# Mutational analysis of an antibody Fv against a Bacilli polyketide cyclase/dehydrase and lipid transport protein

The starting Fv covered a mixed surface on its target, a polyketide cyclase/dehydrase and lipid transport protein from Bacilli. VH lay over an acidic loop and strand, VL over a hydrophobic patch and a helix, and both chains met a second loop. All structures and binding effects here were computed, not measured, and experiments might show otherwise.

Target: MKFSFELKTDATLEQVWGLYEDVNKWFSWESDLEDISLESEFKTGTHGTMKLVGRPQVTFVLESVTTNKEFTNKTIIPSIGEIYFSHEISKIDDKTLVKHSVEFVPLNRKAISEDLGLVSQVFSSVPKSVFSLLEVANG

Starting Fv: VH: QVQLVQSGAEVKKPGASVKVSCETSGYTSTIKSISWVRQAPGHGLEWMGWIITRNGRTNYAQKLQGRVTMTTDTSTSTAYMELRSLRSDDTAVYYCARVESGEKMKIYWGQGTLVTVSS VL: DIQMTQSPSSVSASVGDRVTITCRASQGSFLDDAWFQHKPGKAPKLLIYAASSLGSGVPSRFSGSGSGTDFTLTISSLQPEDFATYYCQQYHNGRATFGQGTRLEIK

The predicted pose of the binder on its target:
Amino acid sequence: MKFSFELKTDATLEQVWGLYEDVNKWFSWESDLEDISLESEFKTGTHGTMKLVGRPQVTFVLESVTTNKEFTNKTIIPSIGEIYFSHEISKIDDKTLVKHSVEFVPLNRKAISEDLGLVSQVFSSVPKSVFSLLEVANG
Amino acid sequence: QVQLVQSGAEVKKPGASVKVSCETSGYTSTIKSISWVRQAPGHGLEWMGWIITRNGRTNYAQKLQGRVTMTTDTSTSTAYMELRSLRSDDTAVYYCARVESGEKMKIYWGQGTLVTVSS
Amino acid sequence: DIQMTQSPSSVSASVGDRVTITCRASQGSFLDDAWFQHKPGKAPKLLIYAASSLGSGVPSRFSGSGSGTDFTLTISSLQPEDFATYYCQQYHNGRATFGQGTRLEIK
Repeated sequence: MKFSFELKTDATLEQVWGLYEDVNKWFSWESDLEDISLESEFKTGTHGTMKLVGRPQVTFVLESVTTNKEFTNKTIIPSIGEIYFSHEISKIDDKTLVKHSVEFVPLNRKAISEDLGLVSQVFSSVPKSVFSLLEVANG
Repeated sequence: QVQLVQSGAEVKKPGASVKVSCETSGYTSTIKSISWVRQAPGHGLEWMGWIITRNGRTNYAQKLQGRVTMTTDTSTSTAYMELRSLRSDDTAVYYCARVESGEKMKIYWGQGTLVTVSS
Repeated sequence: DIQMTQSPSSVSASVGDRVTITCRASQGSFLDDAWFQHKPGKAPKLLIYAASSLGSGVPSRFSGSGSGTDFTLTISSLQPEDFATYYCQQYHNGRATFGQGTRLEIK
């Protein structure tokens, strides 16, 4: 089950990617981010932790990283499933298209309509984060 | 040992403002965020908002938008909550709180500040 | 914003009893539910976070469960110090909301 939001910008691929690949810049566009760290470089397979205000620390893995194209981080929720946070950038008609997605993959079952409330809650901050990201990217 | 020490009790008239302080101590790093909660007499807990110290970003309870301002002073390790245009139903004990992440989550609370709004 | 409804609003029970308190949210939650204990004149205390995880220093007689819109706090065998008011809390869109509270009193 996957929700996506996309928006075009005059910022370049490199300007947006610079805000992704340096996790210390995530504070500028993730509104409730209190802390974040990576165990190594911003690349496929790197593990990290993040802390949102008032919530417990979570761990994630960079499931895929392709410079100037996309990255996806994954959080595993034991006995529940997996959440994928995808971030894609591409060039369209001299603009940059930015697409952020949330995908929930239930453990050992198919997605059902009851999962909609849970997934839409996780996704609810994504459009605001995209607007904030593009505001920072345009300077 | 992490500690949150709040300013003392205050008595205010309707229409005034109050600013409650929350000084933190017991660690060497900058406070990451502070949350504020209140409880009016005979009522339940009410979340007011939070502030992130790194960038001053805030989020407030919808009913308090426009009346509340949260700030921090990193030189004194102190967070502030200001509530304006006070009404009698703002009479409450006000708490600051800090969430610590570790193996298990823990919340450190201030001792509470009684604010009384009376004519 | 979300609305949180606790049931019951109060309960009378004896030491040693099993007590269950429920919380219903107007929108589904994903690991954002917490439970707090509050006694007069003291700061609130975190009991449960992420729906079922025990807070630091919390006795194992407390347990949390639930997903989606329905969450439960259970005290398996009441102790004298457990008489208090209990609140569920949920984060949604970067904001928290407390339930109205459940008062647990000695019978």

Numbering is sequential along each chain. Binder residues carry the prefix VH or VL, and unprefixed residues belong to the target. Each trial was compared with the baseline, the best design up to that point.

1. VH S33A + VH V99T replaced a serine hydrogen-bonded to E34 and a valine at the fringe of the interface. According to the prediction, the variant bound worse than the baseline. The alanine still lay against E34 and V53 but had no hydroxyl for the hydrogen bond, a plausible cause of the loss.

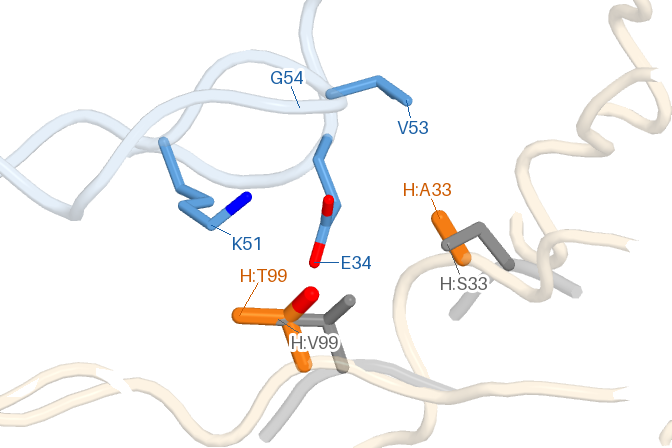
VH S33A + VH V99T with E34, K51, V53 and G54 (old side chains gray, new ones orange, target residues blue). In every panel, a dashed line is a polar contact in that particular model; the text counts only contacts that most of the models share.

2. VH S33D + VL G94N changed the same serine and a CDR-L3 glycine that grazed D32. Predicted affinity was severely compromised. The complex could not be modelled reliably, although repulsion between the new aspartate and E34 may have contributed.

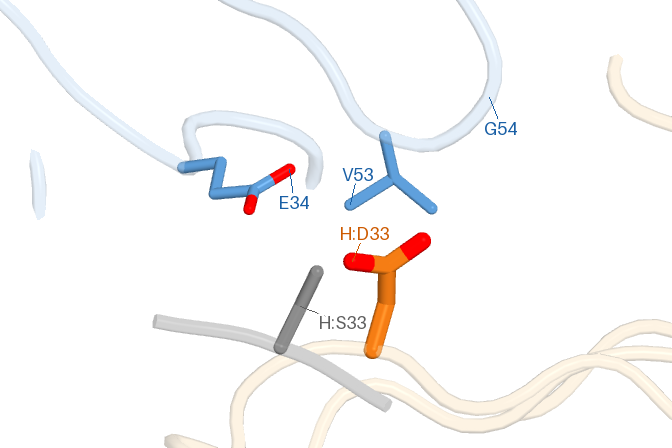
VH S33D with E34, V53 and G54.

3. VH K32Y + VL G28N + VL N93S replaced a lysine salt-bridged to D35 and two residues skirting the helix. The mutations reduced modelled affinity. VL N28 met G117, but the tyrosine only brushed E34, and CDR-L1 lost contacts with I77, I80 and Q121. The missing charge pair probably played a part.

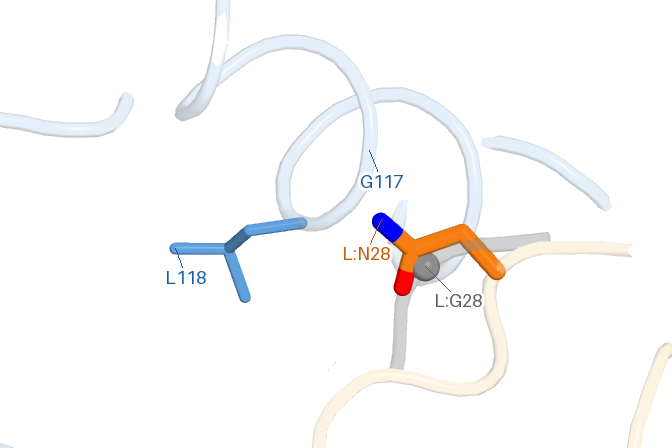
VL G28N with G117 and L118.

4. VL F30I + VL G94Y altered a phenylalanine nestled among I77, I80, I83, L118 and V122, and the glycine near D32. The variant was predicted to bind better and became the baseline. The isoleucine retained only a slight contact with I80, whereas the tyrosine lay against S31, D32, S125 and K128. Filling the space between acidic loop and helix may have outweighed the lost hydrophobic packing.

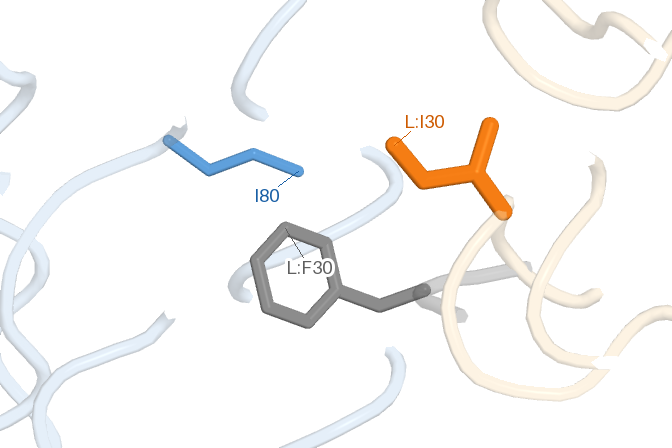
VL F30I with I80, the old binder superimposed on the new pose.

5. VH I52L + VH V99S + VL N93W changed an isoleucine resting on D32 and V53, a valine near K51, and an asparagine that grazed S124 and S125. Predicted affinity improved, and all three mutations were carried forward. In a shifted pose, the leucine met E34 and V53, the tryptophan covered S120, Q121 and S124, and VH R54 gained hydrogen bonds to the backbone of F27, E30 and S31. Both the broader helix coverage and these bonds could have helped.

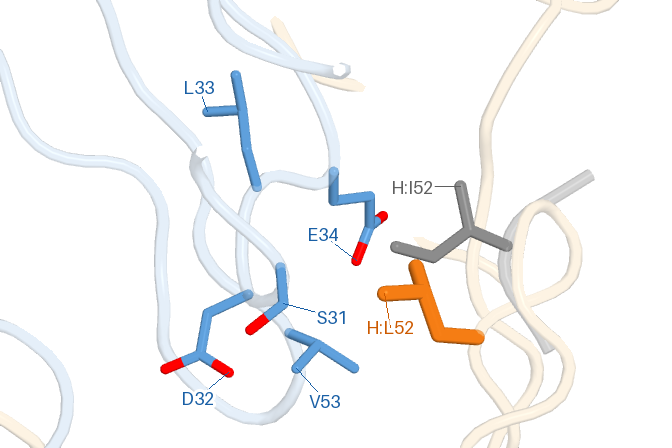
VH I52L with S31, D32, L33, E34 and V53.

6. VH R54P + VH R57K + VL L31K replaced two CDR-H2 arginines bonded to the acidic loop's backbone, the second also paired with D32, and a leucine on I77. The mutations sharply reduced computed affinity. The pose moved, the proline made no lasting contact, and VH K57 merely rested on S31. New hydrogen bonds from VL K31 to P78 and S79 apparently could not offset the weakened hold on the loop.

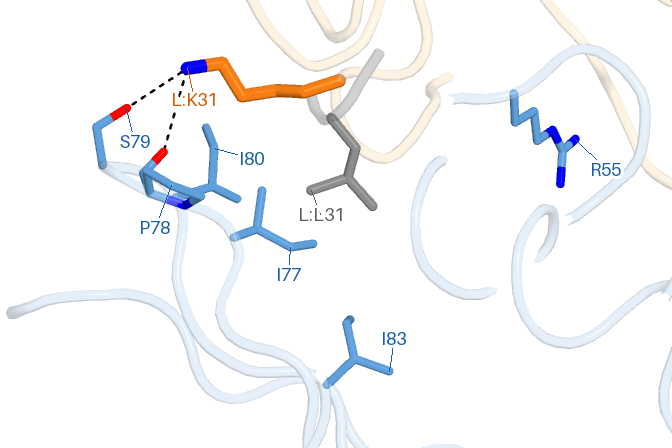
VL L31K with R55, I77, P78, S79, I80 and I83.

7. VH R54G + VL Y49L removed the arginine bonded to F27, E30, S31 and L33, and a framework tyrosine lying on P56 and Q57. According to the prediction, the variant bound far worse. The leucine kept P56, but the glycine made no stable contact, and neighbouring CDR-H2 residues lost their bonds to S31 as the pose shifted. This suggested that the arginine helped position the whole CDR.

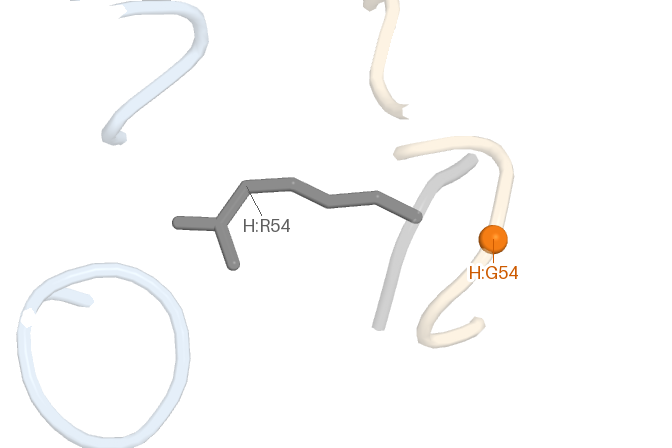
VH R54G, the old binder superimposed on the new pose, with no target residue near enough to draw.

8. VH R54I + VL L31W + VL W93S changed the same arginine, the leucine on I77 and the tryptophan on the helix. Predicted affinity was heavily compromised. In an altered pose, VL W31 reached T75, I77, I83, F85 and V122, but VH I54 kept only the packing against F27, and VL S93 scarcely reached S124. Added hydrophobic contact seemingly did not compensate for losses at the loop and helix.

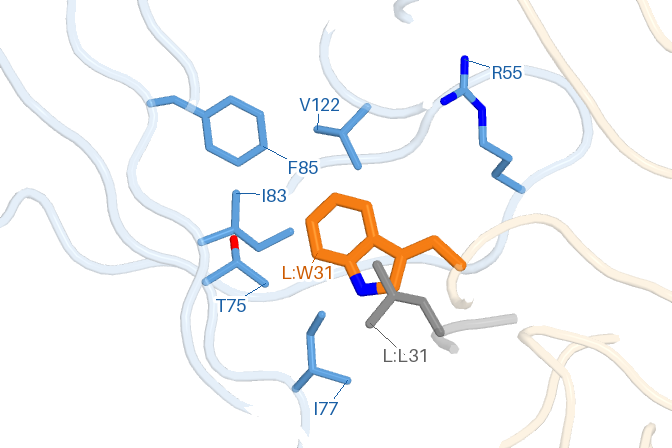
VL L31W with R55, T75, I77, I83, F85 and V122.

9. VH S101D + VL I30F + VL D32N altered a serine near D35, K51 and Q57, an isoleucine against I80 and L118, and an aspartate salt-bridged to R55. The mutations lowered modelled affinity. VH D101 paired with K51 and the phenylalanine added I77, but the neutral asparagine gave up the R55 bridge. The pose also shifted, costing VH R54 hydrogen bonds, and either loss could have been responsible.

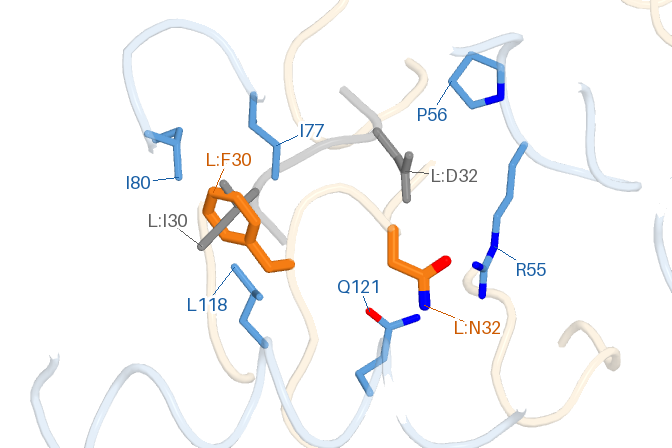
VL I30F + VL D32N with R55, P56, I77, I80, L118 and Q121.

10. VH S101D + VL L31F changed that loosely engaged serine and the leucine on I77. The variant was predicted to bind worse than the baseline. The aspartate again paired with K51, and the phenylalanine contacted I77, I83 and V122. However, VH R54 again lost its bonds to F27, E30 and S31, suggesting that local gains had drawn the Fv out of a more favorable pose.

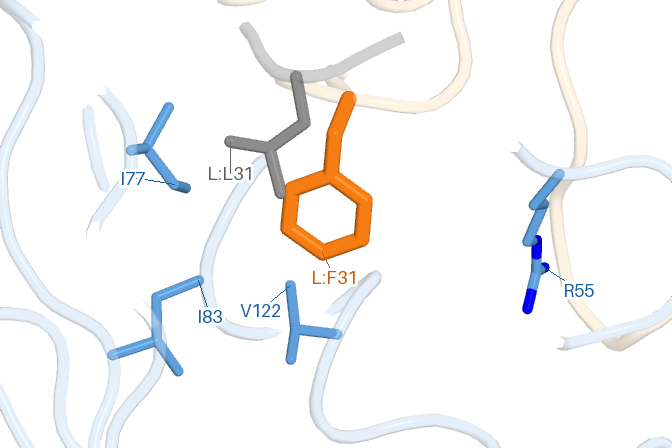
VL L31F with R55, I77, I83 and V122.

11. VH L52N + VH M105D replaced a leucine against E34 and V53 and a methionine against P56 and Q57. Predicted affinity fell steeply. No dependable pose emerged, so contacts could not explain the result. Burying polar groups where nonpolar side chains had fitted may have been costly.

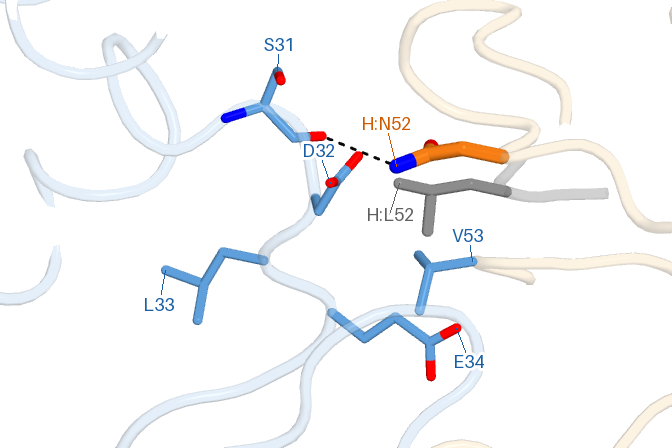
VH L52N with S31, D32, L33, E34 and V53.

12. VH T28N + VH I31D changed two CDR-H1 residues, a threonine without lasting target contact and an isoleucine on F27. The mutations enhanced computed affinity and entered the baseline. The asparagine remained uninvolved and the aspartate still met F27. Elsewhere, VH K32 packed against D35, VH S101 hydrogen-bonded to D35, and the VH S33 backbone bonded to E34, so the benefit was possibly indirect.

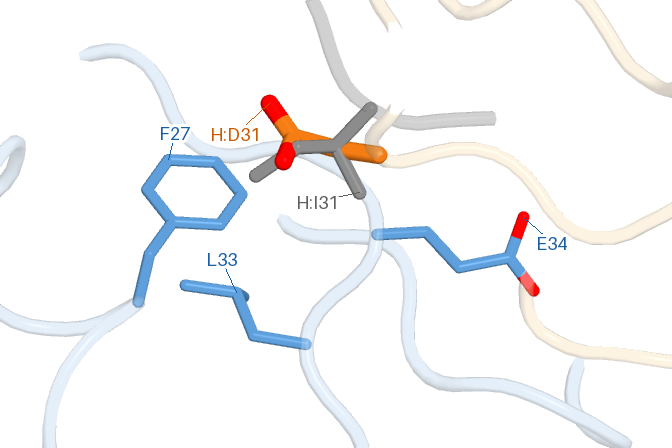
VH I31D with F27, L33 and E34.

13. VL Y49W + VL Y94F replaced one tyrosine resting on P56 and another that touched V53 and hydrogen-bonded to D32. According to the prediction, binding was far weaker. The tryptophan left P56 and only grazed Q57, while the phenylalanine hardly reached D32. The missing hydroxyl, a poor fit of the larger ring, or both could account for this.

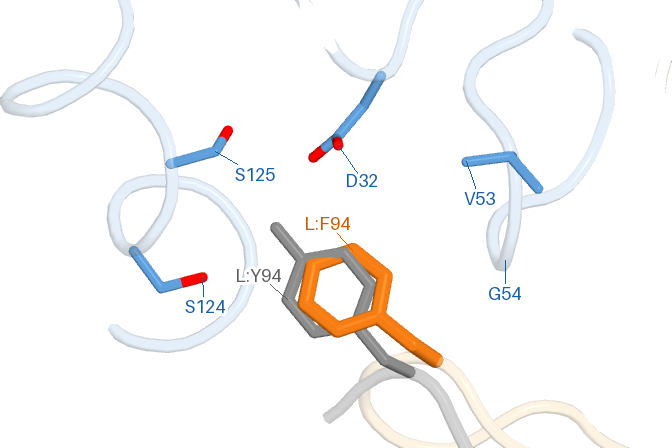
VL Y94F with D32, V53, G54, S124 and S125.

14. VH R54K + VL Y49D changed the backbone-binding arginine and the tyrosine on P56. Predicted affinity was severely compromised. The lysine kept bonds to F27, E30 and L33 but lost the S31 bond and the F27 packing, and the aspartate only brushed P56 and Q57. An amine may replace guanidinium imperfectly, but losing the ring against the proline could have mattered as much.

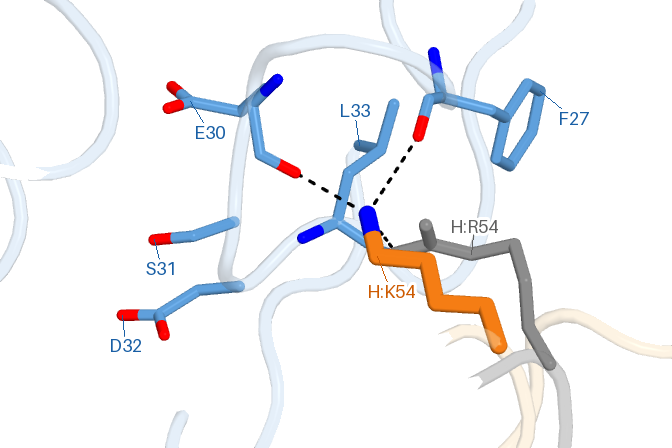
VH R54K with F27, E30, S31, D32 and L33.

15. VL D32Y + VL H92E + VL W93Y altered the aspartate paired with R55, a histidine near Q121 and the tryptophan on the helix. The mutations reduced modelled affinity. VL Y32 lay against R55, P56, V58 and I77, VL Y93 hydrogen-bonded to R55 and V122, and the glutamate stayed peripheral. These gains probably did not repay the lost salt bridge and coverage of S120 and S124.

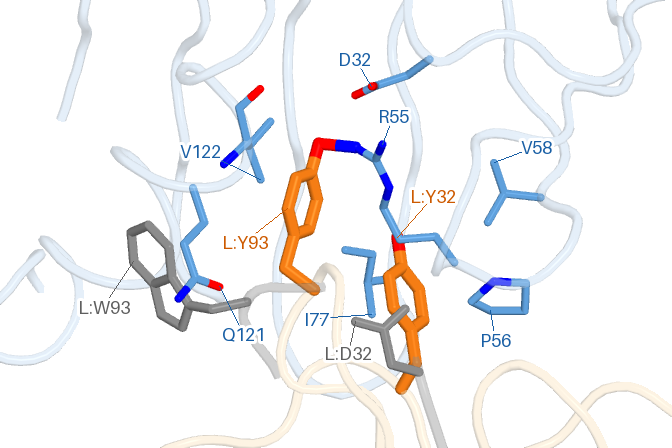
VL D32Y + VL W93Y with D32, R55, P56, V58, I77, Q121 and V122, the old binder superimposed on the new pose.

16. VH D31I + VH S99V + VL I30F restored starting residues in place of an aspartate on F27, a serine near E34 and K51, and an isoleucine grazing I80. The variant was predicted to bind worse. The phenylalanine engaged the hydrophobic patch extensively and the valine met K51, but VH I31 left F27, and hydrogen bonds to E34 and D35 disappeared. Polar contacts on the acidic strand appeared to count for more than the added packing.

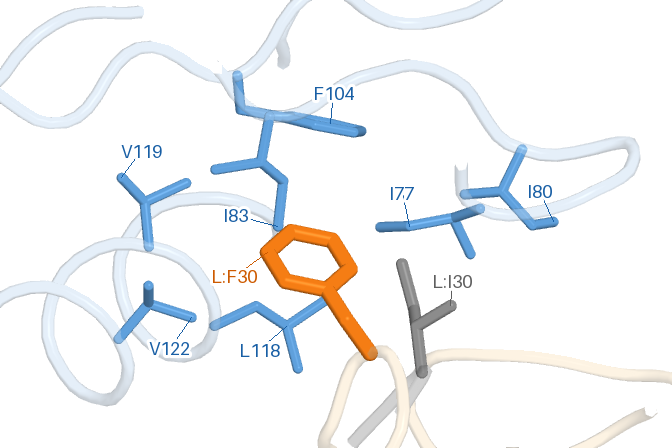
VL I30F with I77, I80, I83, F104, L118, V119 and V122.

17. VH N55D + VL Y91V replaced an asparagine bonded to the S31 backbone and a tyrosine lying on G54. The mutations greatly reduced computed affinity. The pose moved and the valine's backbone bonded to Q121, but the aspartate lost S31, and VH R54 lost its bond to F27. A carboxylate, which cannot donate a hydrogen bond, plausibly suited this acidic loop poorly, though its effect was not isolated.

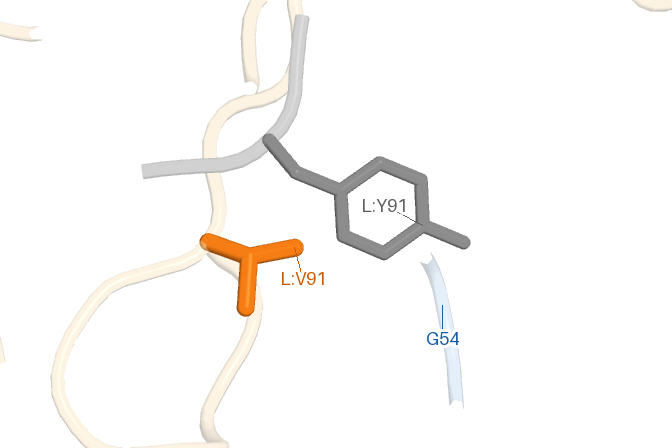
VL Y91V with G54.

The best design overall came from trial 12 and was predicted to bind far better than the starting Fv, with a confidently modelled interface. It carried VH T28N + VH I31D + VH I52L + VH V99S + VL F30I + VL N93W + VL G94Y.

Final Fv: VH: QVQLVQSGAEVKKPGASVKVSCETSGYNSTDKSISWVRQAPGHGLEWMGWILTRNGRTNYAQKLQGRVTMTTDTSTSTAYMELRSLRSDDTAVYYCARSESGEKMKIYWGQGTLVTVSS VL: DIQMTQSPSSVSASVGDRVTITCRASQGSILDDAWFQHKPGKAPKLLIYAASSLGSGVPSRFSGSGSGTDFTLTISSLQPEDFATYYCQQYHWYRATFGQGTRLEIK

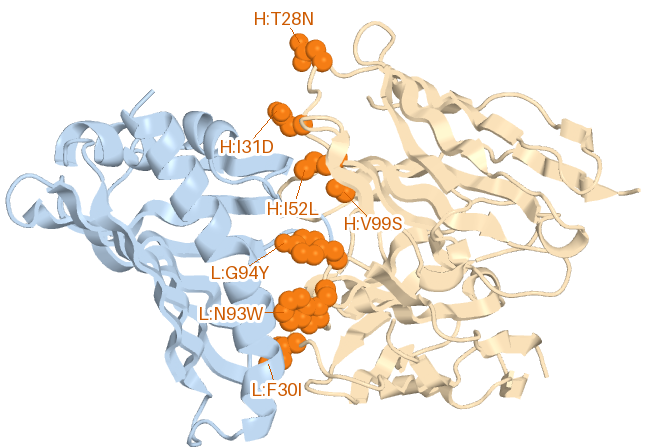
The final complex, with the target pale blue, the binder pale orange and side chains that differ from the start as orange spheres.

Because every trial combined mutations, the preferences at single positions remain inferences. Along the acidic loop and strand, the predictions favored hydrogen-bond donors and positive charges: VH R54 and VH N55 toward the backbone, VH R57 and VL Y94 toward D32, VH S33 toward E34, and VH K32 toward D35. At the second loop they favored the carboxylate of VL D32 against R55, nonpolar VH L52 on V53, and the packing of VH M105 and VL Y49 on P56. The helix was best served by the broad ring of VL W93. The predictions argued against removing these side chains, placing acids at VH 33 or VH 55, and enlarging VL 30 or VL 31 to fill the hydrophobic patch at the expense of the polar contacts made by VH.